# Side-chain replacements in a nanobody against a bacterial quinol monooxygenase

Target, bacterial quinol monooxygenase: MSDSKLYVIARVIASIDRIEETRELMVSLLEPTRRENGCIRYDLFQNRENPAEFTFIEEWQDQASLDAHLASPHIRDAIAKLPSLFVSGPVITLYDPVS

Starting nanobody (both chains numbered sequentially): QVQLQESGGGLVQAGGSLRLSCAASGRTSSFLFRGWYRQAPGKERELVATIIEDTYTLYADSVRGRFTIARDNAKNTVYLQMNSLNPEDTAVYYCNAGYFDRRKYSFEFYWGQGTQVTVSS

Co-folded model of the target and the binder:
């Protein structure tokens, strides 16, 4: 079982008419996620040139922690609400540090 | 590929009932959620009801106690039973479903084409 840290970027594109509602939903995930075991970093950014684009920059202790996060009640509830807010579904990409 | 097909919409008098159906086709045995959204003229699309992971349901406050979501896995279908309808329930109702693709590590979302519900006073 891998116990390497995981680096994650998750990107979400809101519908132009739903940017504020999307921001509120995304912000609501910060506190519950930061309290999860294995959450090292969970920060939310909005693209300066495209305000509909939201990006989470995340660090997780291991794969099990990330999997538990994606199965958590707060994430499941948020995902069920996203279909009315998004142009496209969230894109989750895992990264290795280059140094 | 998943396709969702709604049926059961129509015109109904205030106080009446309708049952909407959403049949799914394709590889559909592992939905994260299935549910219903609605969009009234001049309004944003809003969540009506959803079943999450076969364990619990979410309802909009405006429909709680009047609407019930249920599923029939043998027919790969979810139902929305709508009782005590009022004119504010008039909208296009959309079936919606979500799936997590572990290979792509991504959430996939599907929509039906919508079915009109009109509640006359």
């Amino acid at each position: 079982m891998s116990d390497s840290k995981l680096y994650v970027i998750a990107r979400v594109i809101a519908s132009i008419d739903r940017i504020e509602e999307t921001r509120e939903l995304m912000v609501s995930l910060l506190e519950p996620t930061r309290r999860e075991n294995g959450c090292i970093r969970y920060d939310l950014f909005q693209n300066r040139e495209n305000p509909a684009e939201f990006t989470f920059i995340e660090e997780w202790q291991d794969q099990a922690s990330l999997d538990a996060h994606l199965a958590s009640p707060h994430i499941r509830d948020a995902i069920a609400k996203l279909p009315s807010l998004f142009v496209s579904g969230p894109v989750i990409t895992l990264y290795d540090p280059v140094s | 590929q998943v396709q969702l097909q709604e049926s059961g919409g129509g015109l109904v008098q205030a106080g009446g009932s309708l049952r909407l159906s959403c049949a799914a086709s394709g590889r559909t045995s592992s939905f994260l959620f299935r549910g219903w959204y609605r969009q009234a003229p001049g309004k944003e699309r809003e969540l009506v009801a959803t079943i999450i992971e076969d364990t619990y349901t979410l309802y909009a406050d405006s429909v709680r106690g009047r609407f019930t979501i249920a599923r029939d896995n043998a027919k790969n279908t979810v139902y929305l039973q709508m009782n005590s309808l009022n004119p504010e329930d008039t909208a296009v109702y959309y079936c919606n479903a979500g799936y997590f693709d572990r290979r792509k590590y991504s959430f996939e979302f599907y929509w039906g084409q919508g079915t009109q519900v009109t509640v006359s006073s």

All structures and binding outcomes below were predicted by computer rather than measured.

## 1. Phe109Tyr

This replacement added a hydroxyl to Phe109, a CDR3 residue that lay against target Ile79, Leu82, Pro83 and Pro90. The mutant was predicted to bind worse than the starting design, which remained the running best. Tyr109 touched only target Gly89 and Pro90, suggesting that the polar tip suited this nonpolar patch poorly.

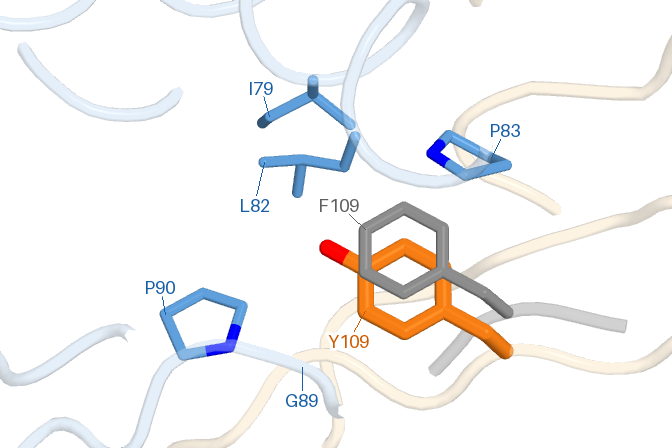
Phe109Tyr near target Ile79, Leu82, Pro83, Gly89 and Pro90, with the old side chain gray, the new one orange and target residues blue. Throughout, dashed lines are the polar contacts of just the one model drawn; the text counts only contacts that most of the models share.

## 2. Glu53Gln

In CDR2, Glu53 formed a salt bridge with target Arg76. Its replacement by glutamine was strongly disfavored by the calculation and was dropped. No reliable binding arrangement emerged, probably because a neutral amide could not supply the charge pairing that held this loop.

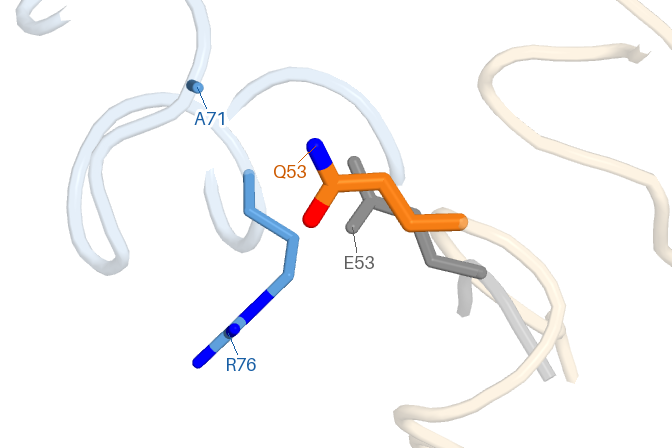
Glu53Gln with target Ala71 and Arg76.

## 3. Asp54Arg, Tyr56Lys and Ser106Arg

Tyr56 of CDR2 hydrogen-bonded to target Asp77, whereas Asp54 (CDR2) and Ser106 (CDR3) had no persistent partner. The mutant scored above the running best and succeeded it. Lys56 formed a salt bridge with target Asp77, and binder Thr55 reached target Pro73. Arg106 remained unpaired, Arg54 sat near the like-charged target Arg76, and binder Glu53 lost its salt bridge. The new lysine pairing may have outweighed these costs, although it was not tested alone.

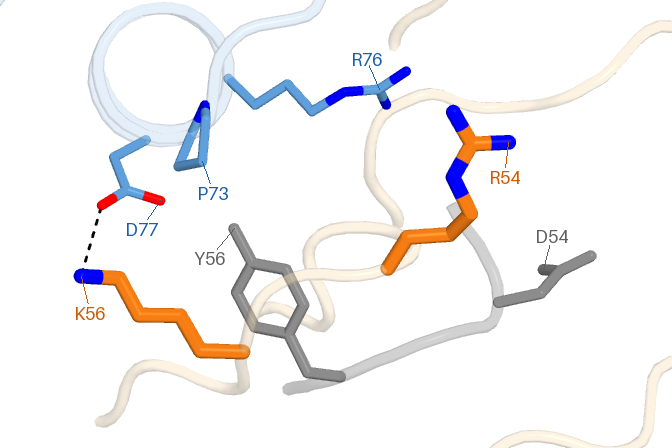
Tyr56Lys and Asp54Arg with target Pro73, Arg76 and Asp77.

## 4. Phe33Gly and Phe107Tyr

Phe33 of CDR1 covered target Ile79, Ala80 and Pro83, while Phe107 of CDR3 met target Leu70, Ile79, Pro90 and Ile92. Together, the replacements were predicted to destabilize the complex greatly, and were discarded. Gly33 made no lasting contact, whereas Tyr107 lost only Leu70. Uncovering the target's helical surface at binder position 33 was the likelier cause.

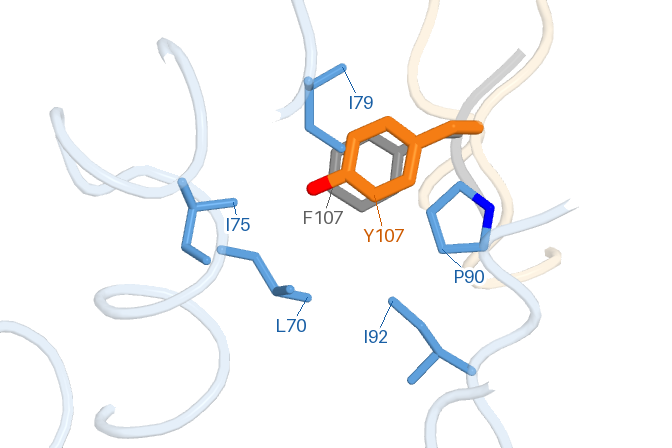
Phe107Tyr with target Leu70, Ile79, Pro90 and Ile92.

## 5. Leu32Phe and Ile52Leu

Leu32 of CDR1 grazed target Arg76 and Ile79, and Ile52 of CDR2 rested on target Arg76, Asp77 and Ala80. This pair of replacements was computed to be unfavorable and was not kept. Phe32 engaged both its neighbors more fully and binder Glu53 regained its salt bridge, but Leu52 retained only Arg76 and binder Thr55 left target Pro73. The reduced CDR2 packing may have outweighed the gains.

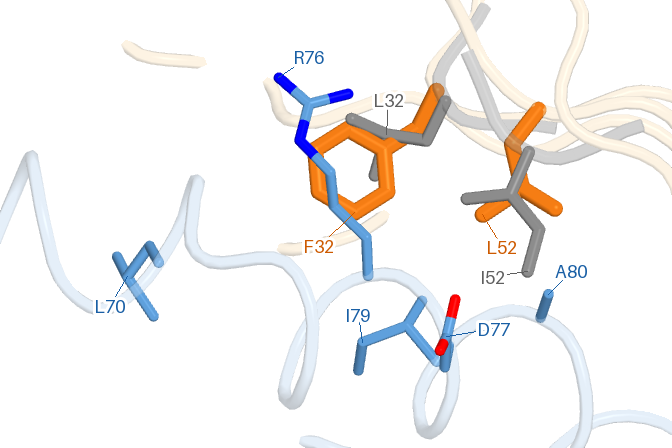
Ile52Leu and Leu32Phe with target Arg76, Asp77, Ile79 and Ala80.

## 6. Leu32Phe, Leu58Ser and Tyr105His

Leu32 lightly touched target Arg76 and Ile79, as Leu58 (CDR2) did target Lys81. Tyr105 of CDR3 hydrogen-bonded to target Gln63 and lay among target Leu66, Leu70, Ile92 and Leu94. The mutant scored far below the running best and was set aside. Its placement was uncertain. The smaller, more polar histidine plausibly filled the tyrosine's site poorly, though the other replacements could have contributed.

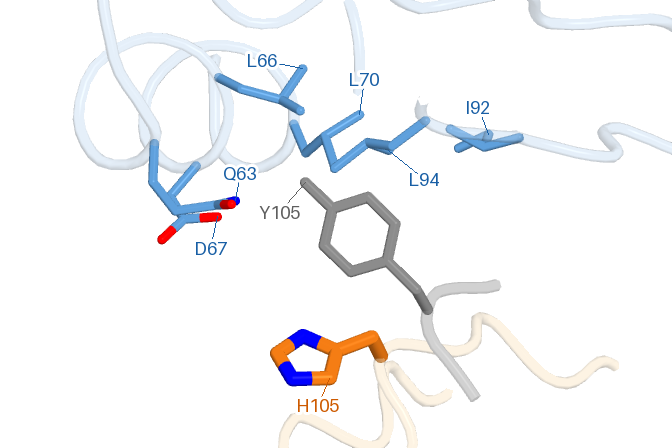
Tyr105His laid onto the earlier design's pose, with target Gln63, Leu66, Leu70, Ile92 and Leu94.

## 7. Phe107Trp and Phe109Trp

Both CDR3 phenylalanines contacted target Ile79 and Pro90, with Phe107 also reaching Leu70 and Ile92, and Phe109 reaching Pro83. Weaker binding was predicted for the mutant, so the running best stood. Trp107 lost target Leu70 and Ile92, and Trp109 exchanged Ile79 for Leu82 and Gly89. Contacts in CDR2 also shifted, suggesting that the bulkier rings altered how the nanobody sat.

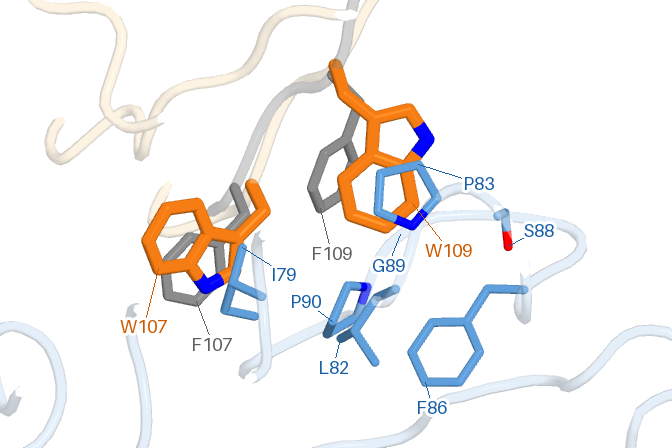
Phe109Trp and Phe107Trp with target Ile79, Leu82, Pro83, Gly89 and Pro90.

## 8. Phe100Tyr and Tyr105Phe

These replacements added a hydroxyl to Phe100, which touched target Leu70 from CDR3, and removed one from Tyr105, which bonded to target Gln63 amid nonpolar neighbors. The calculation strongly disfavored the exchange, and it was dropped. No dependable complex was obtained. Either the lost hydrogen bond or the new polar group near target Leu70 could have been responsible.

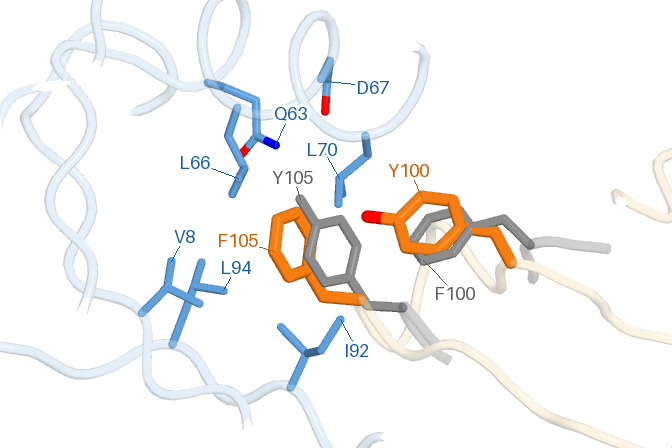
Tyr105Phe and Phe100Tyr with target Gln63, Leu66, Leu70, Ile92 and Leu94.

## 9. Thr55Tyr, Arg102Asn and Tyr105Ile

Thr55 of CDR2 touched target Pro73, Arg102 of CDR3 paired with target Asp67, and Tyr105 occupied its site beside target Gln63 and Leu66. The mutant was predicted to bind much worse and was discarded. Its binding geometry was unresolved. Removing both a salt bridge and a hydrogen-bonding ring probably loosened CDR3, while the role of Tyr55 remained unknown.

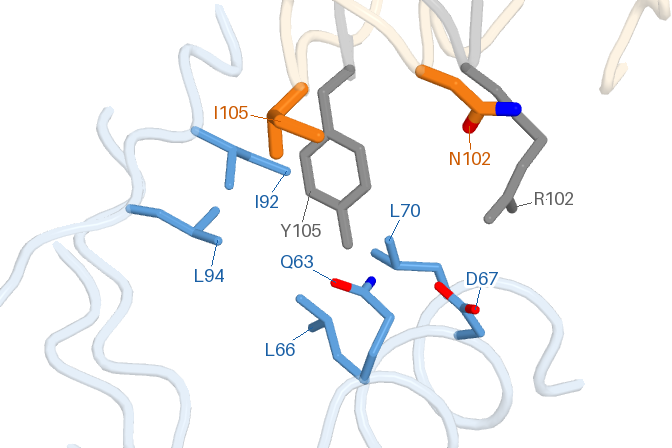
Tyr105Ile and Arg102Asn with target Gln63, Leu66, Asp67 and Leu70.

## 10. Phe33Tyr

This replacement added a hydroxyl to the CDR1 ring lying over target Ile79, Ala80 and Pro83. It was computed to be favorable, and the mutant became the running best. Tyr33 kept Ile79 and Ala80, but both it and binder Asn96 lost target Pro83. The contacts did not explain the gain.

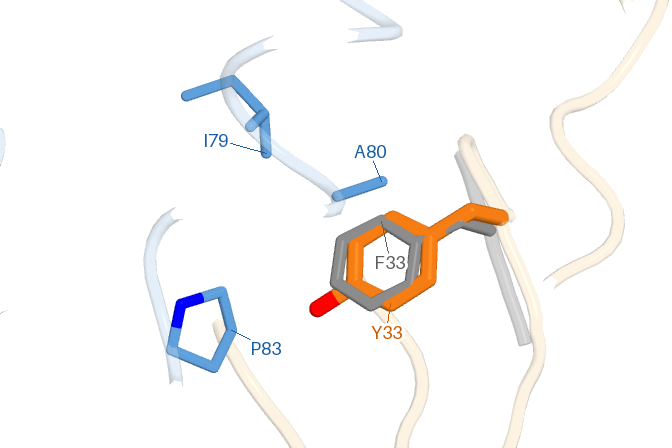
Phe33Tyr with target Ile79, Ala80 and Pro83.

## 11. Ile52Asp, Glu53Asp, Leu58Met and Phe107Tyr

Ile52 lay against target Arg76, Asp77 and Ala80, while Glu53 only brushed target Arg76 and Leu58 target Lys81. Phe107 met target Leu70, Ile79, Pro90 and Ile92. The combination was predicted to stabilize the complex and was carried forward as the running best.

Both aspartates formed salt bridges with target Arg76, Met58 settled against target Asp77 and Lys81, and binder Leu47 also reached Lys81. Tyr107 again gave up Leu70. Charge complementarity was a plausible source of the gain, though no replacement was isolated. That Tyr107 was tolerated here pointed to Gly33 as the liability in mutant 4.

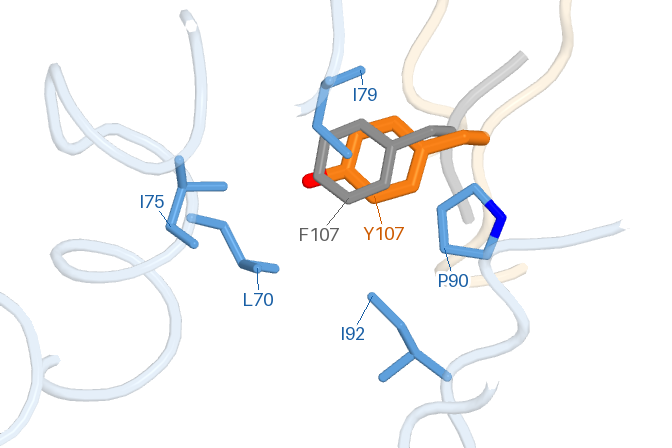
Phe107Tyr with target Leu70, Ile79, Pro90 and Ile92.

## 12. Leu32Asn, Thr50Ser, Tyr107Trp and Phe109Ile

Leu32 now contacted target Arg76 and Ile79, and Thr50 (CDR2) skimmed target Ala80. Tyr107 and Phe109 together covered target Ile79, Pro83, Phe86, Pro90 and Ile92. The mutant scored far below the running best, which was retained. It could not be placed with confidence, perhaps because enlarging one ring and removing the other spoiled the fit to this nonpolar surface.

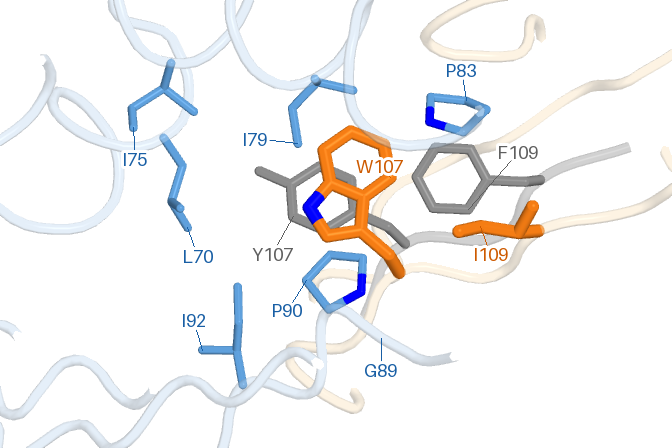
Tyr107Trp and Phe109Ile with target Ile79, Pro83, Pro90 and Ile92.

## 13. Arg34Met and Met58Ile

Arg34 of CDR1 had no regular target partner, and Met58 lay against target Asp77 and Lys81. The calculation favored this mutant, making it the running best. Met34 also stayed clear of the target, and Ile58 kept the methionine's partners. Binder Tyr37 gained a hydrogen bond to the backbone of target Lys81 and binder Thr50 closed on target Ala80, while binder Leu32 lost its contacts. The benefit may have arisen indirectly, through a small repositioning on the helix.

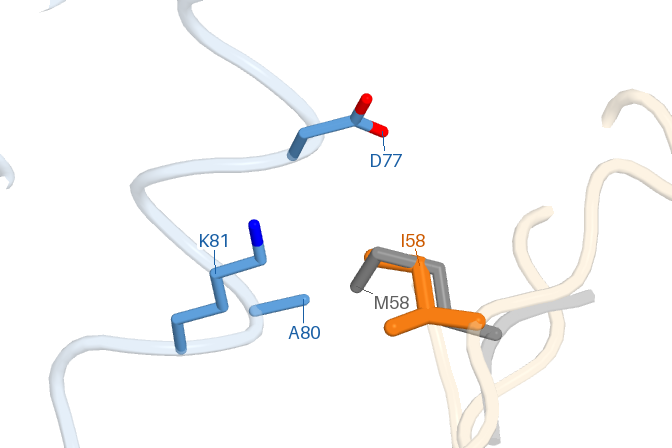
Met58Ile with target Asp77, Ala80 and Lys81.

## 14. Tyr33Phe, Asp52Glu and Tyr105Phe

Tyr33 touched target Ile79 and Ala80, Asp52 paired with target Arg76, and Tyr105 hydrogen-bonded to target Gln63 and Asp67. These replacements were computed to be highly unfavorable and were not adopted. Glu52 preserved the salt bridge, but Phe33 lost Ala80, and Phe105 kept its nonpolar contacts without the hydrogen bonds. Binder Tyr37 and Leu47 also disengaged from target Lys81. Both hydroxyl removals were plausible causes, consistent with mutants 8 and 10.

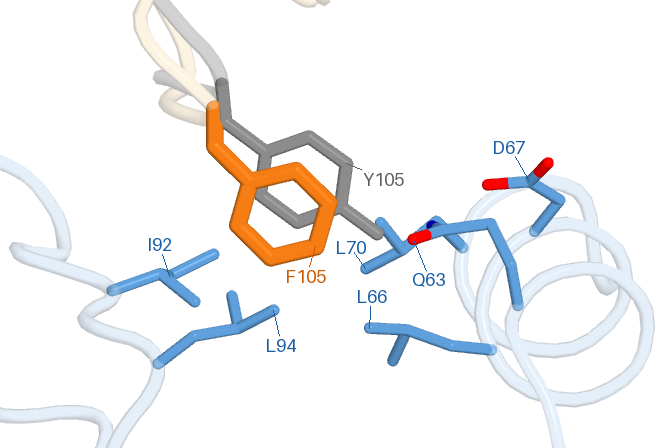
Tyr105Phe with target Gln63, Leu66, Asp67, Leu70, Ile92 and Leu94.

## 15. Tyr105Gly

This replacement removed the side chain that bonded to target Gln63 and Asp67 and nestled among target Leu66, Leu70, Ile92 and Leu94. Much weaker binding was predicted, and the running best was unchanged. Gly105 formed a backbone hydrogen bond with target Ile92, as binder Tyr107 did with target Pro90, while binder Phe100 moved from target Leu70 to Ile92. This rearrangement apparently could not compensate for the missing tyrosine, whose importance was isolated here.

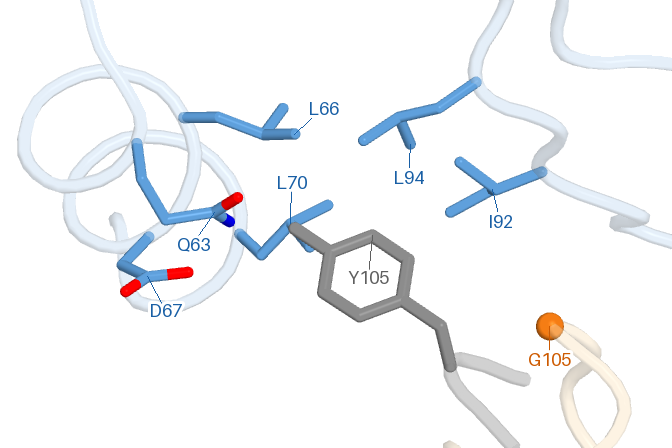
Tyr105Gly with target Gln63, Leu66, Asp67, Leu70, Ile92 and Leu94.

## 16. Asn96Arg and Phe100Tyr

Within CDR3, Asn96 touched target Pro83 and Phe100 touched target Leu70. The pair of replacements was predicted to destabilize the complex severely and was dropped. No well-defined arrangement resulted. A long, charged arginine may have crowded the target proline, although Tyr100, shared with mutant 8, was also suspect.

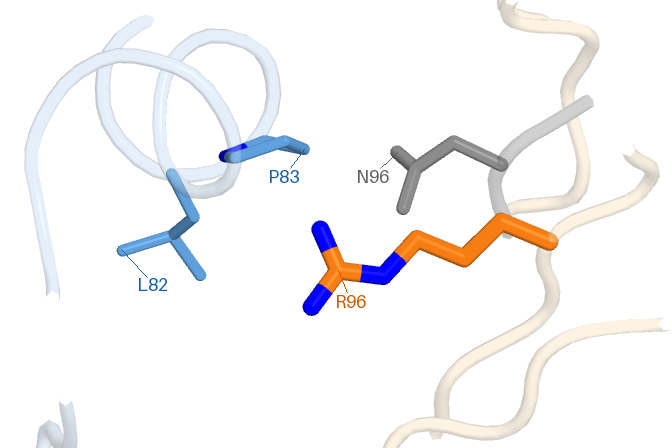
Asn96Arg with target Leu82 and Pro83.

## What the predictions favored

Mutant 13 was the best overall. It had a confidently modelled interface and was predicted to bind far better than the starting design.

Final nanobody: QVQLQESGGGLVQAGGSLRLSCAASGRTSSFLYMGWYRQAPGKERELVATIDDRTKTIYADSVRGRFTIARDNAKNTVYLQMNSLNPEDTAVYYCNAGYFDRRKYRYEFYWGQGTQVTVSS

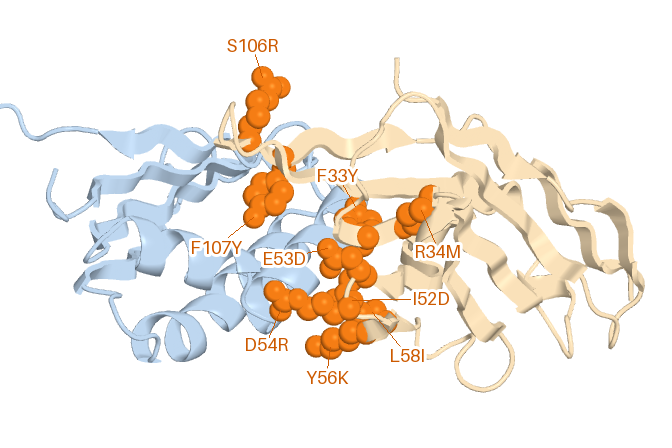
The final complex, with the target pale blue, the binder pale orange and side chains that differ from the start as orange spheres.

The predictions favored an aromatic CDR3 over the target's nonpolar surface. Binder Tyr105 combined packing against target Leu66, Leu70, Ile92 and Leu94 with hydrogen bonds to Gln63 and Asp67, and every mutant lacking it scored far lower. Near target Ile79 and Pro90, binder position 107 accepted phenylalanine or tyrosine, while 109 did best with phenylalanine. Binder position 33 favored tyrosine over target Ile79 and Ala80.

The favored designs also matched the target's charges, although these pairings were mostly changed in combination. Binder Asp52 and Asp53 faced target Arg76, binder Lys56 faced target Asp77, and binder Arg102 faced target Asp67. A nonpolar side chain at binder position 58 accompanied framework contacts around target Lys81 and Pro83.

The calculations argued against replacing binder Tyr105, adding a hydroxyl at 109, or neutralizing 53 when it was the acid paired with target Arg76. On evidence from combined replacements only, they also disfavored glycine at binder position 33, arginine at 96, tyrosine at 100 and tryptophan at 107 or 109.